# Designing a minibinder against ATP synthase subunit D

A phenylalanine projects from one helix of the target, marking a long hydrophobic surface bordered by charged side chains. The target is A-type ATP synthase subunit D from Candidatus Altarchaeota, possibly a single domain of it, and the binder is a helical protein of 64 residues.

Target sequence: MADIIEGIHPTRMELLEINKKVVLAVKGHKLLKEKRDTLMTEFLGVIEEAKGLRSGVIESMEKAYDDLIAAEAVMSSSDVQSIANSIPESKRVDITLRNVMGVRIPQMSLESSQEAAASWEYRTPMSTAKIDDSVESFNAVLKKLIKLVEVEETILRLGEEIKKTKRRVNSLEHRMIPRLEVTQFYINMRLEEIERETFSSLKAVKRKKERERKQHEENSSL

Starting binder sequence: MTDAEFDLLADLADRYGLPPALDLVLMMRESARRAGRRLLDDPDDDPNDEFGRAWRAWYDYPRQ

Predicted starting complex, target first:
């Protein structure tokens, strides 16, 4: 049940203020519901994209693992580990932000120019075609995983914004708007009562003046 | 991803010496998983509306 806003004075000015607040709250409620629905559509679409990406990552992981096992079968685990230890660790993930309906979402990518250089360095005569295949497969997994993380983070941030928007819609719908509307109704009714009292008082004053005029005329005729 | 598939990724990372980019990606994914669980535990949400159902289905998806 909605409560009247405390401290209300039934004036024409207060009625104008409450009318403005009701209009703004109703308009805001409609806009937030539209935002919620649009965010929900985007949220569900990104979830479907993420499911597809997960399948791709899993397939790439299986291939990379098979390629690693093949490399270890041709060399030895210690030889593979020695080559792995010689690979530069300078790969970076670039993170930028984009704005989708007020939600700041990360865009992530690998630095491609440094990756090309690192890939070239381990292709010495001491490496085999099997280790080259394994490194290529691993890099493919990494690229897909970065995209998957980007998409999963997007899902989380859209979910957070949907929750915030739902709370705002709920607050407007069940608390703020009902409180404002009851207050609006109260002020309007009080002002109508005051106007009726004023009209009745004006009629009483007019009748009193009429009686006084008649009494004055009667006294003058004697 | 399922737990078994995540373990496969962890094994690959160990065998390749875990480049810094992969470490960051794994850390970000675990952080997002934890944040998602905290969102499920919010008592102010209606768990039966369209969002609540979709969110739980997504959060539980990798665990199957």

All structures here are computed predictions, and each outcome is calculated from the modelled interface rather than measured. Each trial alters the baseline, the best design so far.

## 1. What does L8Y/L39R/F51E do to the starting design?

Predicted affinity is far lower, and the starting design remains the baseline. The variant cannot be placed reliably, so only the old contacts offer clues. Binder Leu8 lies against target Met61 and Tyr65, Leu39 against target Glu160 and Lys163, and Phe51 in a pocket that includes target Met40, Phe43 and Ile162. A carboxylate probably suits that pocket poorly, although the other substitutions may contribute.

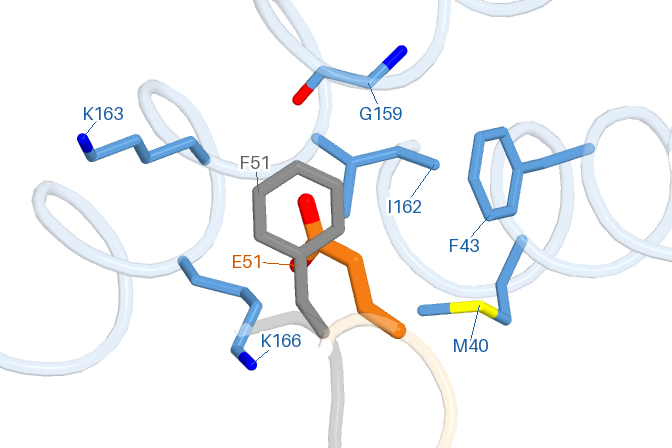
Binder substitution F51E, with the old side chain gray, the new one orange, and target Met40, Phe43, Ile162 and their neighbors blue. Here and below, any dashes link polar atoms that lie close in one sampled model; the text follows the consensus of the predictions, so the two can differ.

## 2. How does L9V/R29A compare with the baseline?

The pair is predicted to be harmless but no improvement, and is not kept. Binder Val9 reaches target Met61 and Leu145, as leucine does. Binder Ala29 still touches target Val149, giving up arginine's salt bridge to target Glu152 while escaping the like charge of target Arg54. That loss and that relief may cancel.

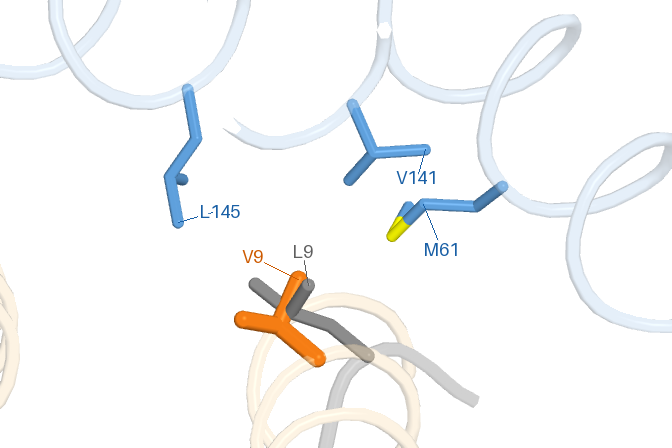
Binder substitution L9V beside target Met61, Val141 and Leu145.

## 3. What follows from R38M/P62L/Q64S?

These substitutions are expected to enhance affinity, and all three enter the baseline. In the binder's second helix, Arg38 has no stable partner, whereas Met38 rests on target Gly159 and Glu160 and hydrogen-bonds through its backbone to target Lys163. Binder Leu62 gains contact with target Glu152, while Ser64 only grazes target Arg54. Flexible, nonpolar methionine plausibly fits the space over a glycine, but its share is not isolated.

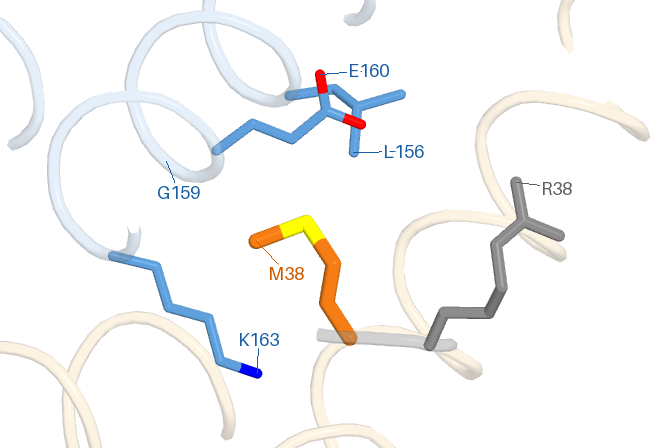
Binder substitution R38M near target Leu156, Gly159, Glu160 and Lys163, with the old binder laid onto the new pose.

## 4. How does the design respond to L9V/W55L?

Predicted affinity is higher, so both substitutions are carried forward. Binder Val9 retains target Met61 but loses Leu145. In the third helix, binder Trp55 spans target Phe43, Ile155, Leu156 and Gly159, while Leu55 merely brushes Phe43. The gain may arise elsewhere: binder Met38 now reaches target Leu156, and binder Ser31 hydrogen-bonds to target Glu152. Smaller side chains perhaps let the second helix settle more closely.

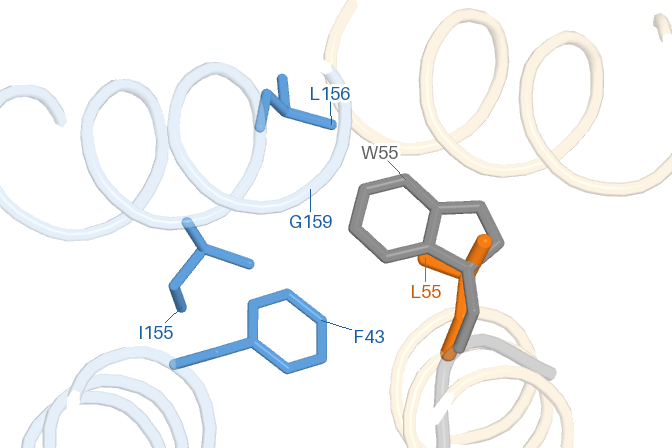
Binder substitution W55L beside target Phe43, Ile155, Leu156 and Gly159.

## 5. What is the effect of L26E/R33E?

Predicted affinity is essentially unchanged, and the baseline stays. Both positions lie in the binder's second helix, and neither engages the target consistently before or after substitution. That probably explains why the added negative charge is tolerated.

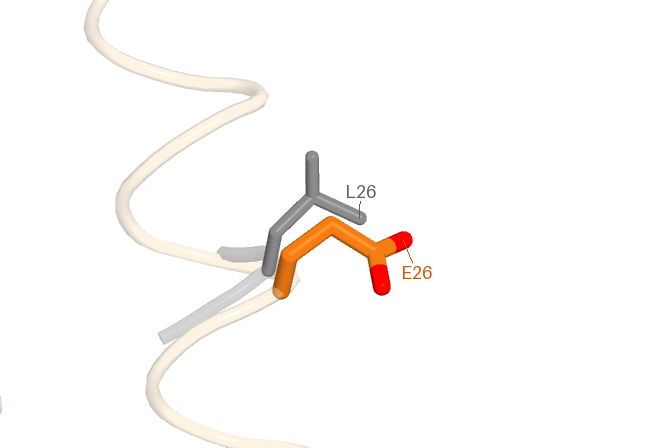
Binder substitution L26E, with no target residue close enough to be drawn.

## 6. What happens with F6R/P20R/M38P?

The combination is predicted to be very harmful and is discarded. No dependable binding arrangement emerges. In the baseline, binder Phe6 and Pro20 only skim the target, while Met38 covers target Leu156, Gly159, Glu160 and Lys163. Proline at 38 is a likely culprit, since it removes that side chain and can distort a helix, though the two arginines cannot be cleared.

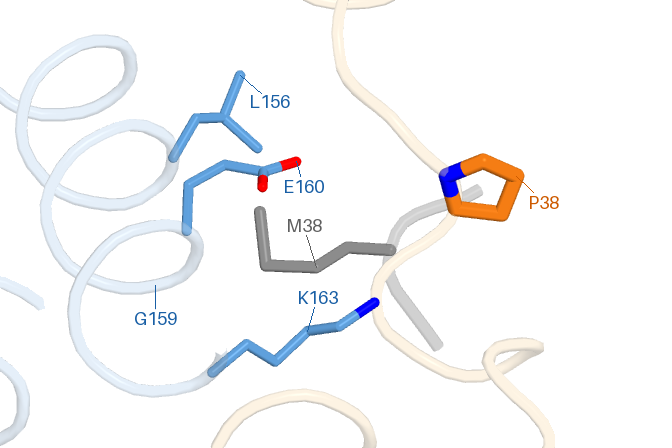
Binder substitution M38P with target Leu156, Gly159, Glu160 and Lys163.

## 7. How does E5L/R15K/F51G fare?

It is expected to reduce affinity sharply, leaving the baseline in place. The modelled complex is too uncertain to supply new contacts. Beforehand, binder Glu5 touches target Ile58, binder Arg15 pairs with target Glu72, and binder Phe51 fills its pocket. Glycine would empty that pocket and loosen the helix. This echoes trial 1, although neither trial changes Phe51 alone.

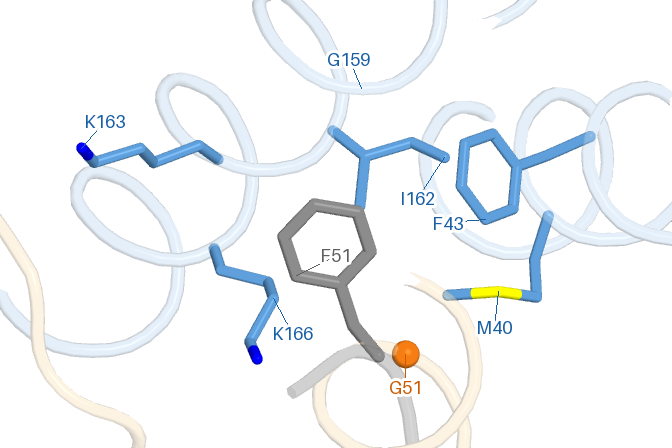
Binder substitution F51G among target Met40, Phe43, Gly159, Ile162, Lys163 and Lys166.

## 8. What comes of M28F/L55W?

Predicted affinity is much lower, and neither substitution is retained. Binder Phe28 keeps methionine's contacts with target Leu145, Leu148 and Val149 and adds Glu152, while binder Trp55 regains its former partners. However, binder Ser31 loses its hydrogen bond to target Glu152, and binder Met38 leaves target Leu156. Gains from trial 4 are thus undone, suggesting that bulky rings here prop the helices away from the target.

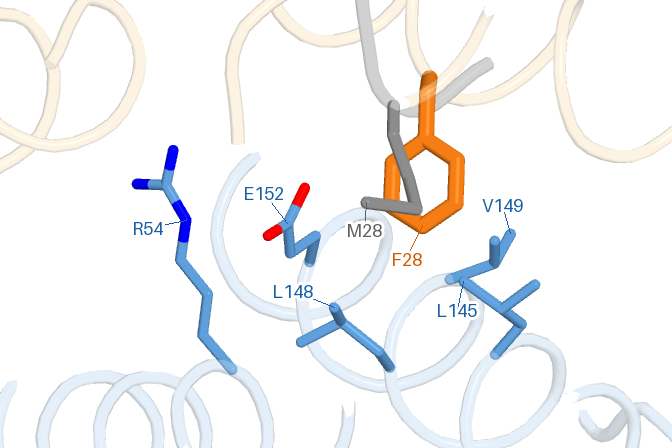
Binder substitution M28F near target Arg54, Leu145, Leu148, Val149 and Glu152.

## 9. Where does F6L/P20A leave the design?

The pair is predicted to be helpful and joins the baseline. Binder Phe6 grazes target Arg54, and binder Pro20 grazes target Lys91 and Val93, but neither replacement holds a lasting contact. Elsewhere, binder Glu5 gains a salt bridge to target Arg54, and binder Met1 moves from target Ile58 to Val57 and Leu148. The benefit appears indirect, perhaps from a reseating of the first helix.

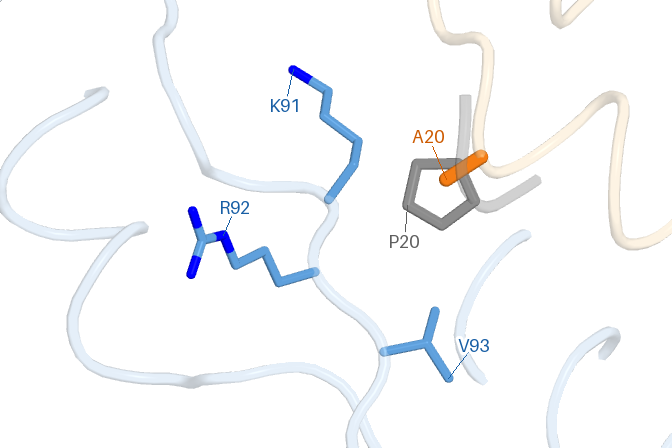
Binder substitution P20A beside target Lys91, Arg92 and Val93.

## 10. What does D41E/F51Y/A54V change?

A large reduction in affinity is expected, so the baseline stands. Binder Glu41 trades an unfavorable approach to target Glu160 for a salt bridge with Lys163, and binder Val54 adds target Met40 and Leu44 to alanine's contact with Phe43. Binder Tyr51, however, loses target Phe43, Gly159 and Lys163, and the hydrogen bond from binder Ser31 disappears. The added hydroxyl, the bulkier valine or both may displace the ring.

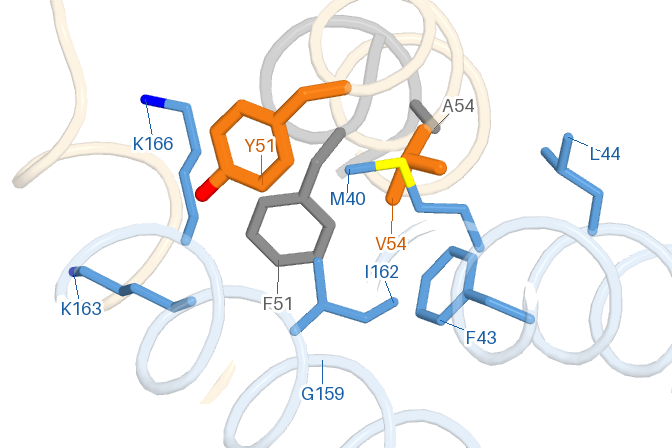
Binder substitutions F51Y/A54V with target residues including Met40, Phe43, Leu44 and Ile162.

## 11. How does R15V/A54Y affect the interface?

Predicted affinity is far lower, and the variant is set aside. Binder Val15 still touches target Leu68 but cannot replace arginine's salt bridge to target Glu72. Binder Tyr54 spreads across target Met40, Phe43 and Leu44, while binder Asp42 loses its salt bridge to target Arg167. Missing charge pairs and crowding at position 54 are both plausible causes.

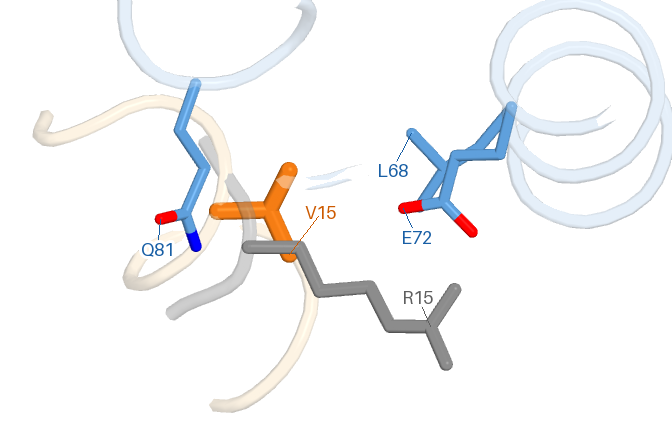
Binder substitution R15V beside target Leu68, Glu72 and Gln81.

## 12. What results from R34M/E50V/S64A?

This set is predicted to be strongly harmful and is not adopted. Its position on the target becomes uncertain. In the baseline, binder Arg34 pairs with target Glu153 and leans on Leu156, binder Glu50 touches target Met40, and binder Ser64 hardly participates. Losing the salt bridge is a reasonable explanation, but is not tested separately.

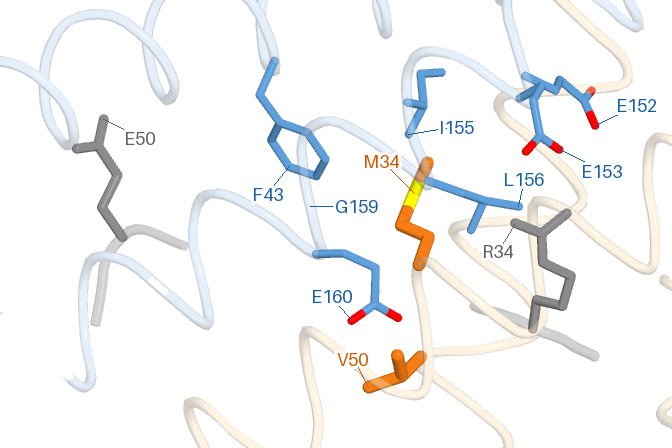
Binder substitutions R34M/E50V, with the variant laid onto the earlier pose, near target residues including Phe43, Glu153 and Leu156.

## 13. How does A20K/A54L turn out?

It is expected to reduce affinity greatly, so the baseline is unchanged. Binder Lys20 gains a hydrogen bond to the backbone of target Lys91, and binder Leu54 reaches target Leu44 as well as Phe43. Yet binder Asp42 loses target Arg167, and binder Met28 loses target Glu152. Valine, tyrosine and leucine at 54 all accompany large setbacks, hinting at limited room, although each comes with other substitutions.

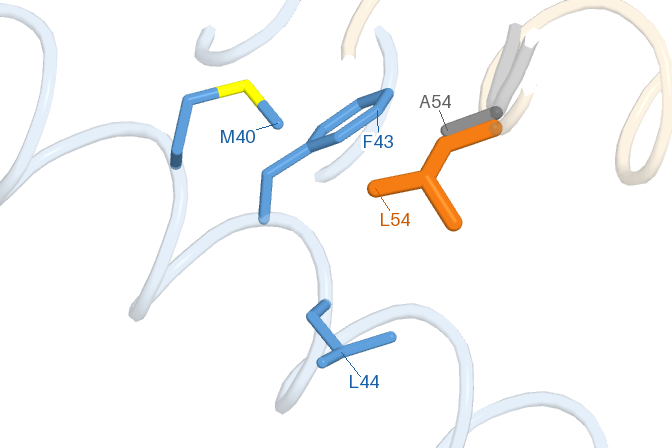
Binder substitution A54L against target Met40, Phe43 and Leu44.

## 14. What does M1F/D41T bring?

Predicted affinity is much lower, and both substitutions are dropped. At the binder's N-terminus, Phe1 keeps methionine's contacts with target Val57 and Leu148 and adds Ile58, while binder Glu5 loses both Ile58 and its salt bridge to target Arg54. Binder Thr41 removes a like charge near target Glu160 but finds no partner. The ring may be pushing Glu5 aside.

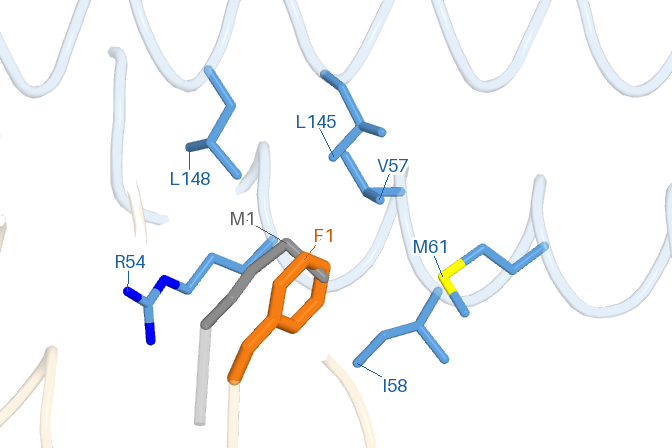
Binder substitution M1F among target residues including Arg54, Val57, Ile58 and Leu148.

## 15. How does Y16F/S31D/M38S compare?

The trio is predicted to be harmful, and the baseline holds. The binder adopts a different pose: its Phe16 meets target Leu24, Lys27, Gly28 and Leu31, its Asp31 pairs with target Arg175 and Arg179, and its Ser38 lacks a stable contact. The original site probably loses appeal because binder Tyr16 no longer hydrogen-bonds to target Ser134, Asp31 would repel target Glu152, and the methionine packing is gone.

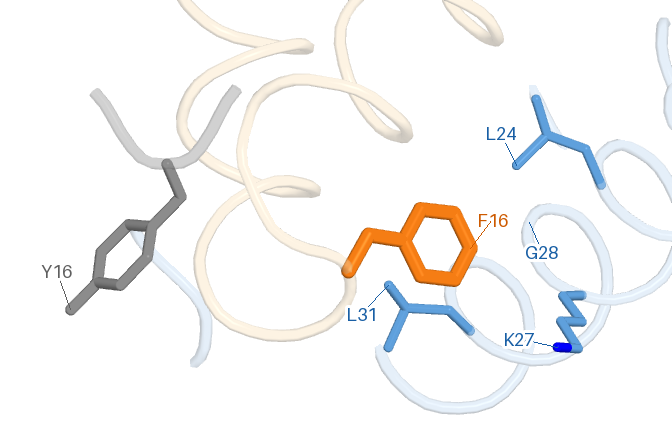
Binder substitution Y16F near target Leu24, Lys27, Gly28 and Leu31, with the old binder laid onto the new pose.

## 16. What is the outcome of A20R/L39A?

Affinity is expected to stay about the same, and the pair is not kept. Binder Arg20 approaches the like charge of target Arg92 at little apparent cost. Binder Leu39, though engaged in the starting design, has no persistent contact in this baseline, so alanine probably removes little.

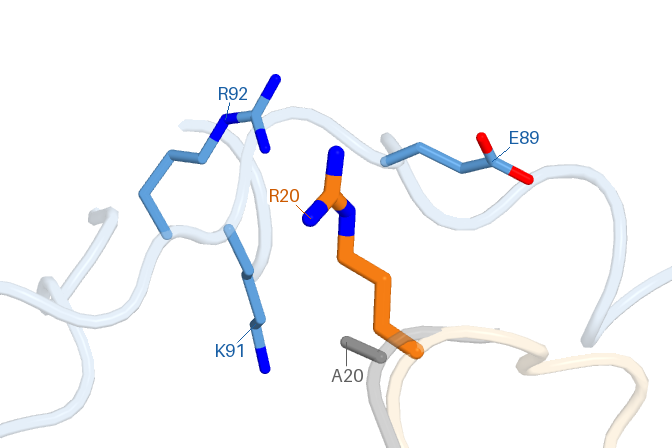
Binder substitution A20R beside target Glu89, Lys91 and Arg92.

## What this target wants from a binder

The best design comes from trial 9 and carries F6L/L9V/P20A/R38M/W55L/P62L/Q64S. Its predicted affinity is far higher than the starting design's, and its interface is modelled with confidence.

Final binder sequence: MTDAELDLVADLADRYGLPAALDLVLMMRESARRAGRMLLDDPDDDPNDEFGRALRAWYDYLRS

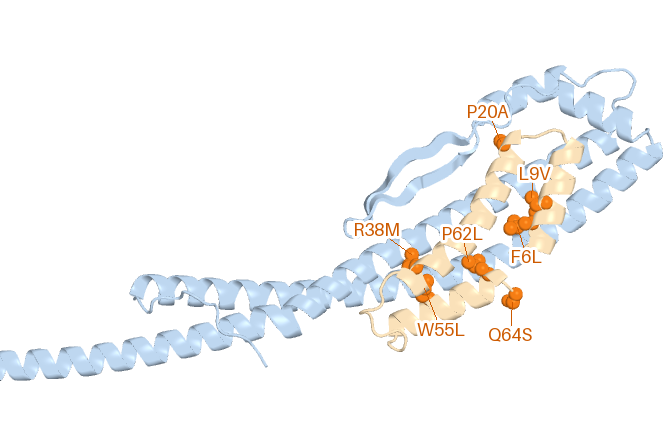
The whole final complex, with the target pale blue, the binder pale orange and side chains that differ from the start as orange spheres.

The predictions favor nonpolar side chains sized to their surroundings: binder Phe51 in the pocket around target Phe43, Met38 over target Gly159, and modest residues at Ala54 and Leu55. Binder Met1 and Met28 flank target Leu148. Binder Leu12, Leu24 and Trp58 extend the hydrophobic face, though no trial tests them.

Around that face, the favored design pairs binder Glu5, Arg15, Arg34, Asp42 and Asp49 with target Arg54, Glu72, Glu153, Arg167 and Lys166, respectively. It also keeps binder Tyr16 and Ser31 as hydrogen-bond partners for target Ser134 and Glu152.

Because the substitutions come in groups, preferences at single positions remain inferences. The predictions argue against replacing binder Phe51, putting proline or serine at 38, enlarging Ala54, or placing aromatic rings at 1, 28 and 55. Extra local contact tends to be a poor trade when it costs a salt bridge or hydrogen bond elsewhere.